# Shaping a nanobody against a plasmid stabilization protein

The starting design is a 126-residue nanobody that sits against a mostly helical face of its target, a plasmid stabilization protein from Bacteroidota. Every structure here, and every gain, loss or tie, is computed rather than measured.

Target: MGKKIIWSSNALEQLEDIHFYILFESKSIQVADKVVDKIFDSTEILKSKPEIYKLDPKKDNNDGSFRVYFVYDYMISYRITPENIQILRIRHTSRKPKNF

Starting design: EVQLVESGGGLVQPGGSLRLSCAASGFTFSDYFMSWVRQAPGKGLEWIGRINFGGSTNYNPSLKSLVTISRDNSKNTLYLQMNSLRAEDTATYYCARFGIPPGGVSDGERTGFFYWGQGTTVTVSS

Folding the sequences together gives this model.
Amino acid sequence: MGKKIIWSSNALEQLEDIHFYILFESKSIQVADKVVDKIFDSTEILKSKPEIYKLDPKKDNNDGSFRVYFVYDYMISYRITPENIQILRIRHTSRKPKNF
Amino acid sequence: EVQLVESGGGLVQPGGSLRLSCAASGFTFSDYFMSWVRQAPGKGLEWIGRINFGGSTNYNPSLKSLVTISRDNSKNTLYLQMNSLRAEDTATYYCARFGIPPGGVSDGERTGFFYWGQGTTVTVSS
Repeated sequence: MGKKIIWSSNALEQLEDIHFYILFESKSIQVADKVVDKIFDSTEILKSKPEIYKLDPKKDNNDGSFRVYFVYDYMISYRITPENIQILRIRHTSRKPKNF
Repeated sequence: EVQLVESGGGLVQPGGSLRLSCAASGFTFSDYFMSWVRQAPGKGLEWIGRINFGGSTNYNPSLKSLVTISRDNSKNTLYLQMNSLRAEDTATYYCARFGIPPGGVSDGERTGFFYWGQGTTVTVSS
């Protein structure tokens, strides 16, 4: 019954940027891996409960398919399609975009 | 098993050029973003850049003028071209695979998020 999780190129680049940011700040690959693992694992529930999280308030003309949630201080944006769950964007809630 | 083996390191004079290679095996190379990082002696890791499966690159702005990343999917090989090398470019250079392919992850196919090679050492010295 569950949908397949598809990561956009943008979301994958952002997740890699997050991993390197945490690695350089913490000096620990283990800490960086744990944060990224938590974000990755958070998407599993979307396969069976795609509408569990709130609508993305920033998306104009949202037909109910664009949604957001949080893991730690990261906001994950996703889209529900008939075939897939698309992970669109991952952003730190208190960091400015220019940090990357 | 996922394996990444860097090669092409060695001694080079200041101002010189060097191309590093990363041989990949144990996964469908063409599906993954690949990255280069380096670590100078006594320093932390420094991100150099990445290349996606379509060949688009993104670089550390401080290194962009010195480096070019490329890939040959038919040879499962990642490359780092470095030019105008300086003493501060002395480091061990690693290739890394990001753990999630763009097309998603098959059921039960979850491994670590980064795989790192053993590294190849570049020494820039007279």

Numbering runs sequentially along each chain, without an antibody scheme. The binder's framework residues V37, L45, W47 and W116 cover a hydrophobic patch around target F20, L23 and F24. Binder F33 in CDR1, with F98 and I100 in CDR3, gathers around target L12. Binder R50 in CDR2 forms salt bridges with target E16 and D17, while F113 and F114 extend CDR3's grip across the helices.

Each trial mutates the template, meaning the best design so far.

## Trial 1

Does N to K at position 52 weaken or strengthen binding to the target?

Prediction: Neither; it holds steady.

Binder N52, in CDR2, has no stable target contact. Lysine reaches target E13 and forms a salt bridge, but the cost of restraining and desolvating it may cancel the benefit. The template stays.

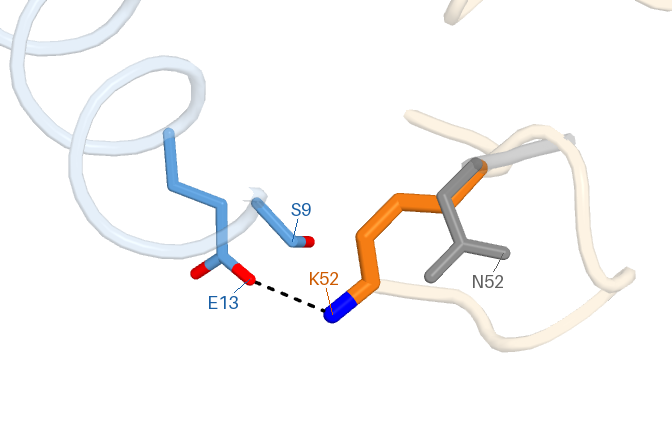
N to K at position 52, with the old side chain gray, the new one orange, and target S9 and E13 blue. Throughout, dashed lines are the polar contacts of just the one model drawn; the discussion ignores those that don't recur across predictions.

## Trial 2

Is the nanobody a worse binder than the template after R to D at position 50, F to Y at position 98 and G to D at position 104?

Prediction: Yes, it binds worse.

The variant cannot be placed reliably, so its contacts are unknown. In the template, binder R50 pairs with target E16 and D17, binder F98 lies against target L12, L15 and E16, and CDR3's G104 grazes target I5. Aspartate at position 50 plausibly repels the acidic patch, but no single mutation can be blamed. None is kept.

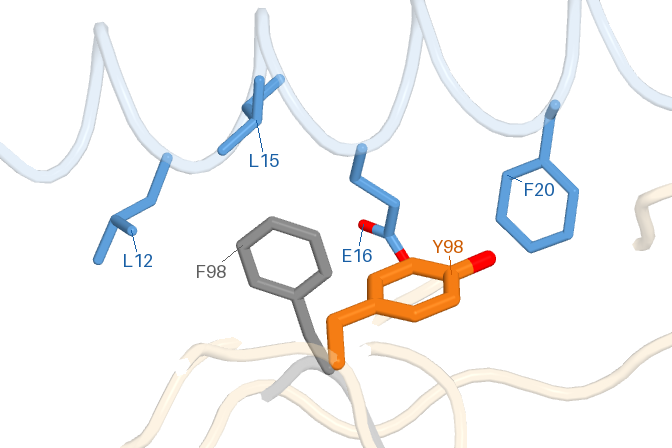
F to Y at position 98, overlaid on the template's pose, with target L12, L15, E16 and F20.

## Trial 3

Is binding enhanced by R to K at position 50?

Prediction: No, it is diminished.

Lysine keeps the positive charge, yet no dependable pose emerges. This suggests that charge alone is insufficient: arginine's broad guanidinium group may span target E16 and D17 in a way lysine cannot. Binder R50 stays.

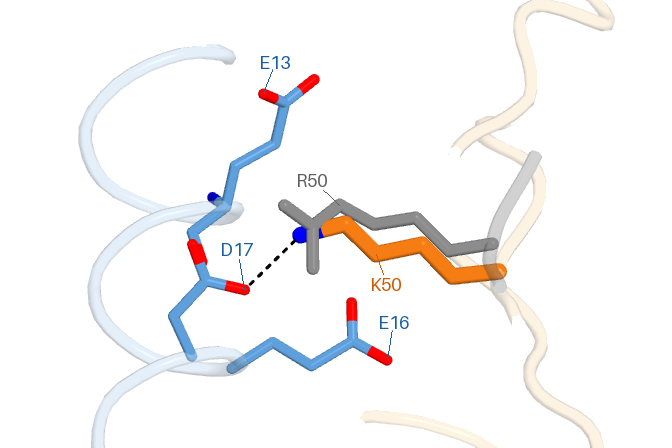
R to K at position 50, beside target E13, E16 and D17.

## Trial 4

How would you characterise the combined effect of P to A at position 102, D to S at position 107 and F to H at position 114?

Prediction: Favourable; binding improves.

All three lie in CDR3. Binder H114 preserves phenylalanine's packing against target E16, H19 and F20 and adds hydrogen bonds to the first two. Binder A102 loses a faint touch on target I6 and W7. Position 107 trades a salt bridge with target K47 for glancing contacts, and binder R50 stops packing against target E16.

Histidine's hydrogen bonds are a plausible cause, though this trial does not isolate them. All three mutations enter the template.

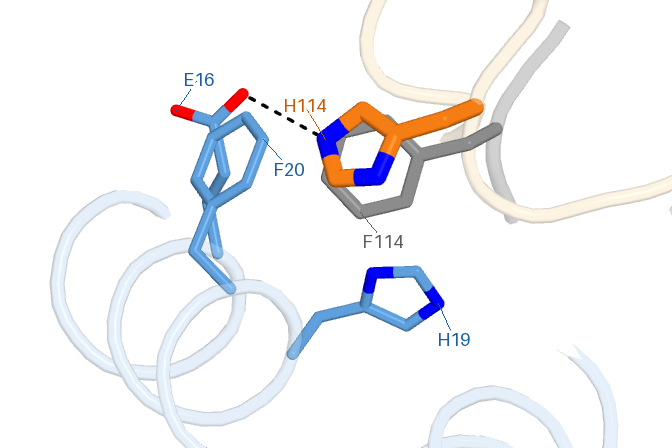
F to H at position 114, among target E16, H19 and F20.

## Trial 5

Does F to D at position 53 strengthen the binder's hold on the target?

Prediction: Yes, it strengthens binding.

In CDR2, binder F53 only brushes target S9 and L12, and aspartate brushes S9 alone. Nearby, binder R50 gains a salt bridge with target E13, so the benefit may be indirect, through a better-placed arginine. The mutation is carried forward.

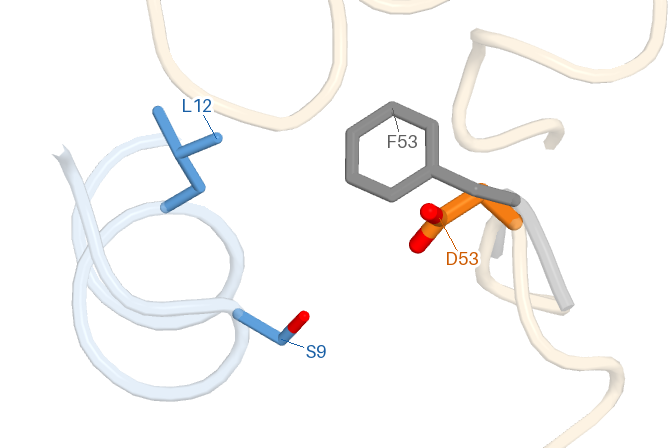
F to D at position 53, near target S9 and L12.

## Trial 6

Does F to Y at position 33 weaken or strengthen binding?

Prediction: It weakens binding greatly.

Either ring rests on target L12 and E13. With tyrosine, however, target E13 loses both its salt bridge to binder R50 and a hydrogen bond that binder N52 makes in the current template. The added hydroxyl may disturb this polar network. Binder F33 stays.

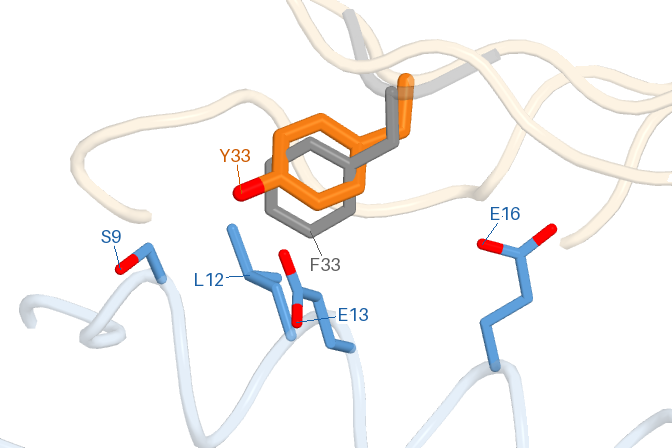
F to Y at position 33, with target S9, L12, E13 and E16.

## Trial 7

Is the nanobody a worse binder than the template after H to Y at position 114?

Prediction: Yes, it binds far worse.

Tyrosine still hydrogen-bonds to target E16 but loses the bond to target H19 and the packing on target F20. Other contacts rearrange, and binder R50 loses its bridge to target E13. The longer side chain probably fits this site poorly. It is not kept.

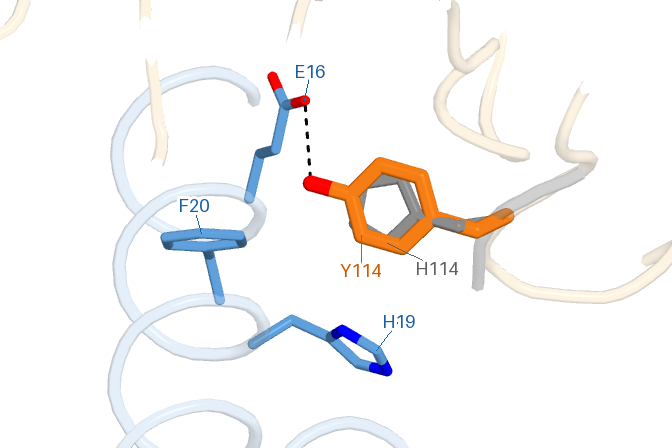
H to Y at position 114, beside target E16, H19 and F20.

## Trial 8

Is binding enhanced by combining G to N at position 112, F to R at position 113 and H to R at position 114?

Prediction: No, it is sharply diminished.

The binder shifts. Its F113 lies against target H19, D33, V36 and D37, whereas arginine there finds no lasting partner. Binder R114 forms a salt bridge with target E16 but leaves target F20. Binder N112 reaches target F40, while binder R110 lets go of target D37 and F40. Lost ring packing may outweigh the new contacts, although the effects cannot be separated. The template stands.

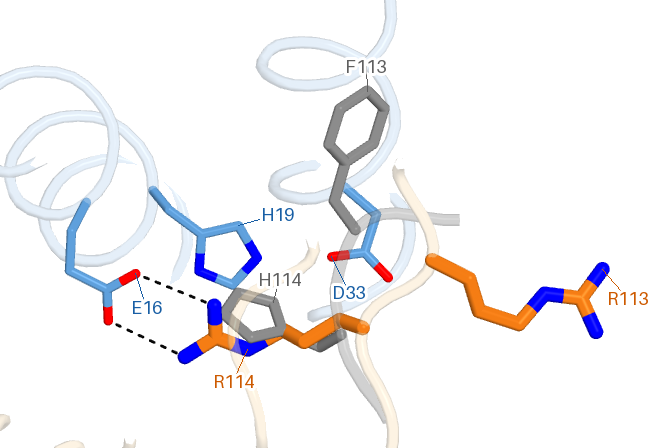
H to R at position 114 and F to R at position 113, with the old binder overlaid on the new pose, near target E16, H19 and D33.

## Trial 9

How would you characterise the effect of N to R at position 52?

Prediction: Unfavourable; binding suffers.

A salt bridge to target E13 replaces asparagine's hydrogen bond, and binder S107 gains contacts with target F40 and E44. These contacts do not explain the decline. As with lysine earlier, a long, positive side chain here brings no net benefit, and binder N52 stays.

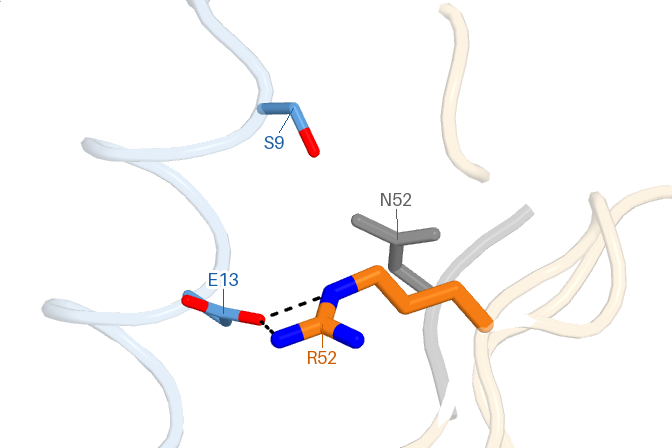
N to R at position 52, near target S9 and E13.

## Trial 10

Do S to H at position 35, N to R at position 52 and A to I at position 102 strengthen the binder's hold?

Prediction: No, binding gets much weaker.

In CDR1, binder H35 retains serine's hydrogen bond to target E16 and packing on target F20. Binder R52 pairs with target E13, and binder I102 skims target S9 and L12. The pose moves, however, taking binder F33 off target L12 and breaking the salt bridge from binder R50 to target E13. Histidine may crowd the interface, but the arginine is already unfavourable alone. All three are dropped.

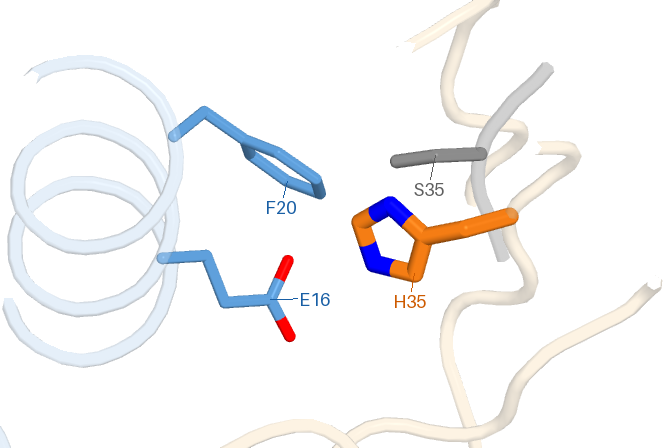
S to H at position 35, beside target E16 and F20.

## Trial 11

Does G to S at position 112 weaken or strengthen binding?

Prediction: It strengthens binding.

Binder G112 grazes target D33, while serine makes no persistent contact, and binder R110 comes away from target F40. The contacts leave the gain unexplained; perhaps serine steadies CDR3 by being less flexible than glycine. This variant becomes the template.

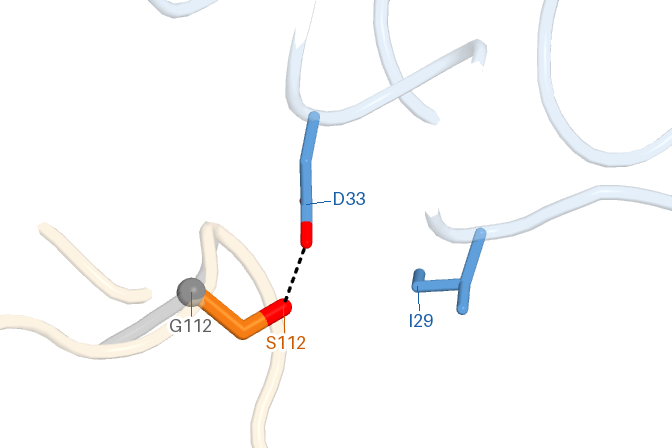
G to S at position 112, near target I29 and D33.

## Trial 12

Is the nanobody a worse binder than the template after F to K at position 33, S to N at position 35 and S to I at position 106?

Prediction: Yes, it binds far worse.

No reliable pose is found. The mutations remove the binder's ring over target L12 and E13, alter its hydrogen-bond partner for target E16, and enlarge a CDR3 residue that only skims target F40. The CDR1 changes seem the likelier causes, but neither is tested alone. None is kept.

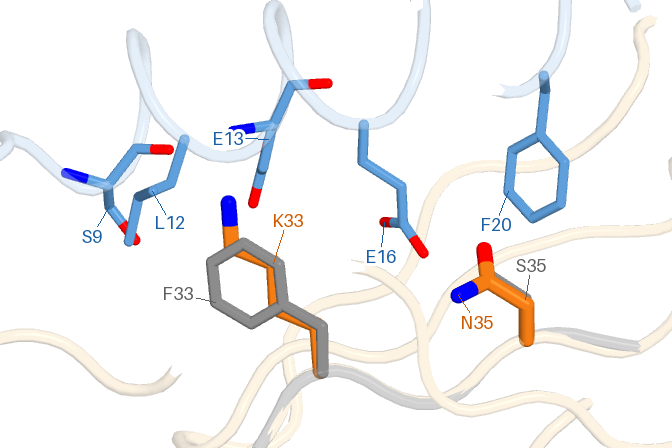
F to K at position 33 and S to N at position 35, overlaid on the template's pose, with target S9, L12, E13, E16 and F20.

## Trial 13

Is binding enhanced by combining R to W at position 50, I to V at position 100 and S to D at position 112?

Prediction: No, it is greatly diminished.

The variant's placement is uncertain. Tryptophan cannot replace binder R50's salt bridges to target E13, E16 and D17. Valine shortens a side chain resting on target L12 and F40, and aspartate puts negative charge near target D33. Any of these could contribute. The template is unchanged.

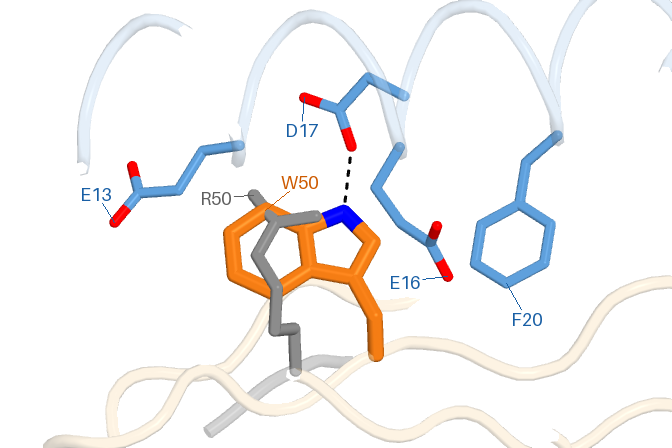
R to W at position 50, with target E13, E16, D17 and F20.

## Trial 14

How would you characterise the effect of T to S at position 111?

Prediction: Neutral; binding is essentially unaltered.

Binder T111, in CDR3, has no regular target partner, and serine only brushes target D33. Binder R110 regains packing on target F40 without evident benefit. Threonine's methyl group seems to matter little, and the template stays.

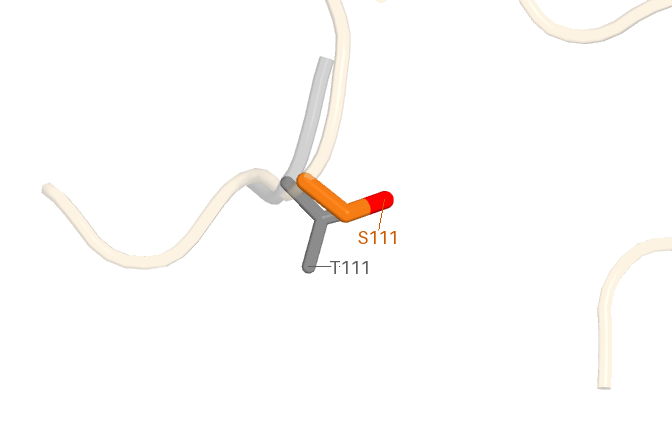
T to S at position 111, with no target residue near enough to draw.

## Trial 15

Does H to I at position 114 strengthen the binder's hold?

Prediction: No, binding gets much weaker.

Isoleucine still lies against target H19 and F20, but its side chain cannot hydrogen-bond, and contact with target E16 disappears. Together with the tyrosine result, this suggests that histidine's shape and polarity both matter. Binder H114 stays.

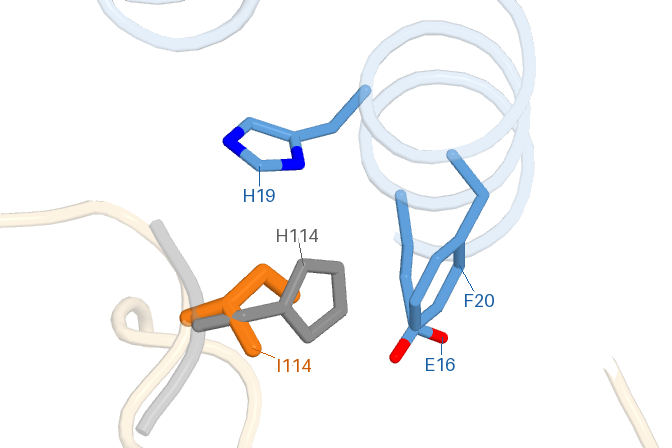
H to I at position 114, among target E16, H19 and F20.

## Trial 16

Does G to D at position 103 weaken or strengthen binding?

Prediction: Neither; it stays about level.

In CDR3, binder G103 makes a backbone-to-backbone hydrogen bond with target W7, a strand residue. Aspartate leaves only a light touch there, so that bond may contribute little overall. The mutation is not adopted.

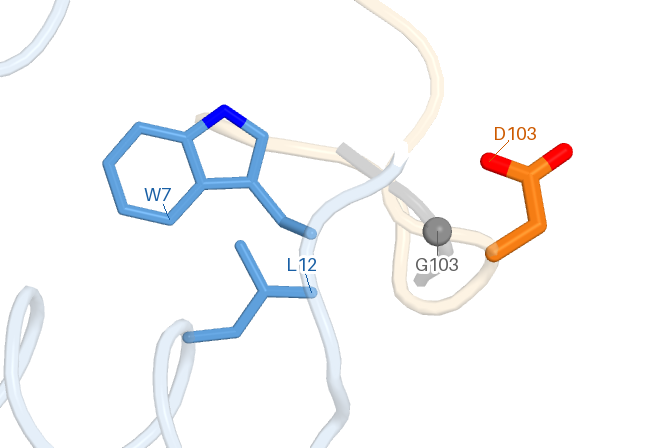
G to D at position 103, near target W7 and L12.

## Trial 17

Is the nanobody a worse binder than the template after V to G at position 105?

Prediction: No, it binds better.

Binder V105, in CDR3, scarcely reaches target I5, and glycine makes no stable contact. No new interaction accounts for the gain, though glycine may let the loop turn more easily. The mutation is kept.

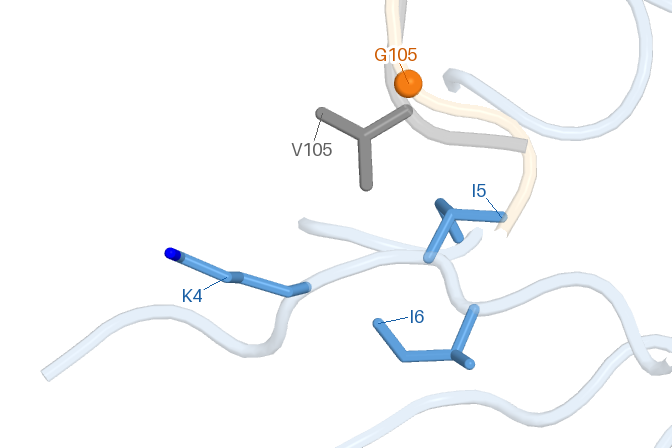
V to G at position 105, near target K4, I5 and I6.

## The best design

The variant from trial 17 is the best overall: EVQLVESGGGLVQPGGSLRLSCAASGFTFSDYFMSWVRQAPGKGLEWIGRINDGGSTNYNPSLKSLVTISRDNSKNTLYLQMNSLRAEDTATYYCARFGIPAGGGSSGERTSFHYWGQGTTVTVSS

It differs from the start at binder D53, A102, G105, S107, S112 and H114, and is predicted to bind far better. Its interface is modelled with confidence, and binder S112 now hydrogen-bonds to target D33.

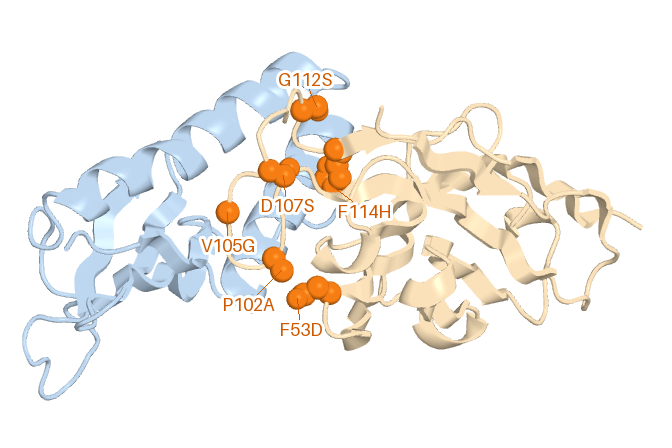
The final complex, with the target pale blue, the binder pale orange, and side chains that differ from the start as orange spheres.

## What this target wants from a binder

The predictions favour arginine at binder position 50, facing the target's acidic E13, E16 and D17, and histidine at 114, where a compact ring can both pack and hydrogen-bond to target E16 and H19. They favour phenylalanine at binder position 33 over target L12, with neutral asparagine at 52 sufficient beside target E13.

Binder S35 supplies another hydrogen bond, and F98, I100 and F113 supply hydrophobic packing, though these are only mutated in combinations. The binder's nonpolar V37, L45, W47 and W116 cover the patch around target F20 and F24 and remain untested.

At the margins, the predictions favour small or polar binder residues: aspartate at 53, glycine at 105 and serine at 112. They argue against replacing binder R50 even with lysine, adding a hydroxyl at 33, placing arginine at 52, or exchanging H114 for a larger ring or a purely hydrophobic side chain.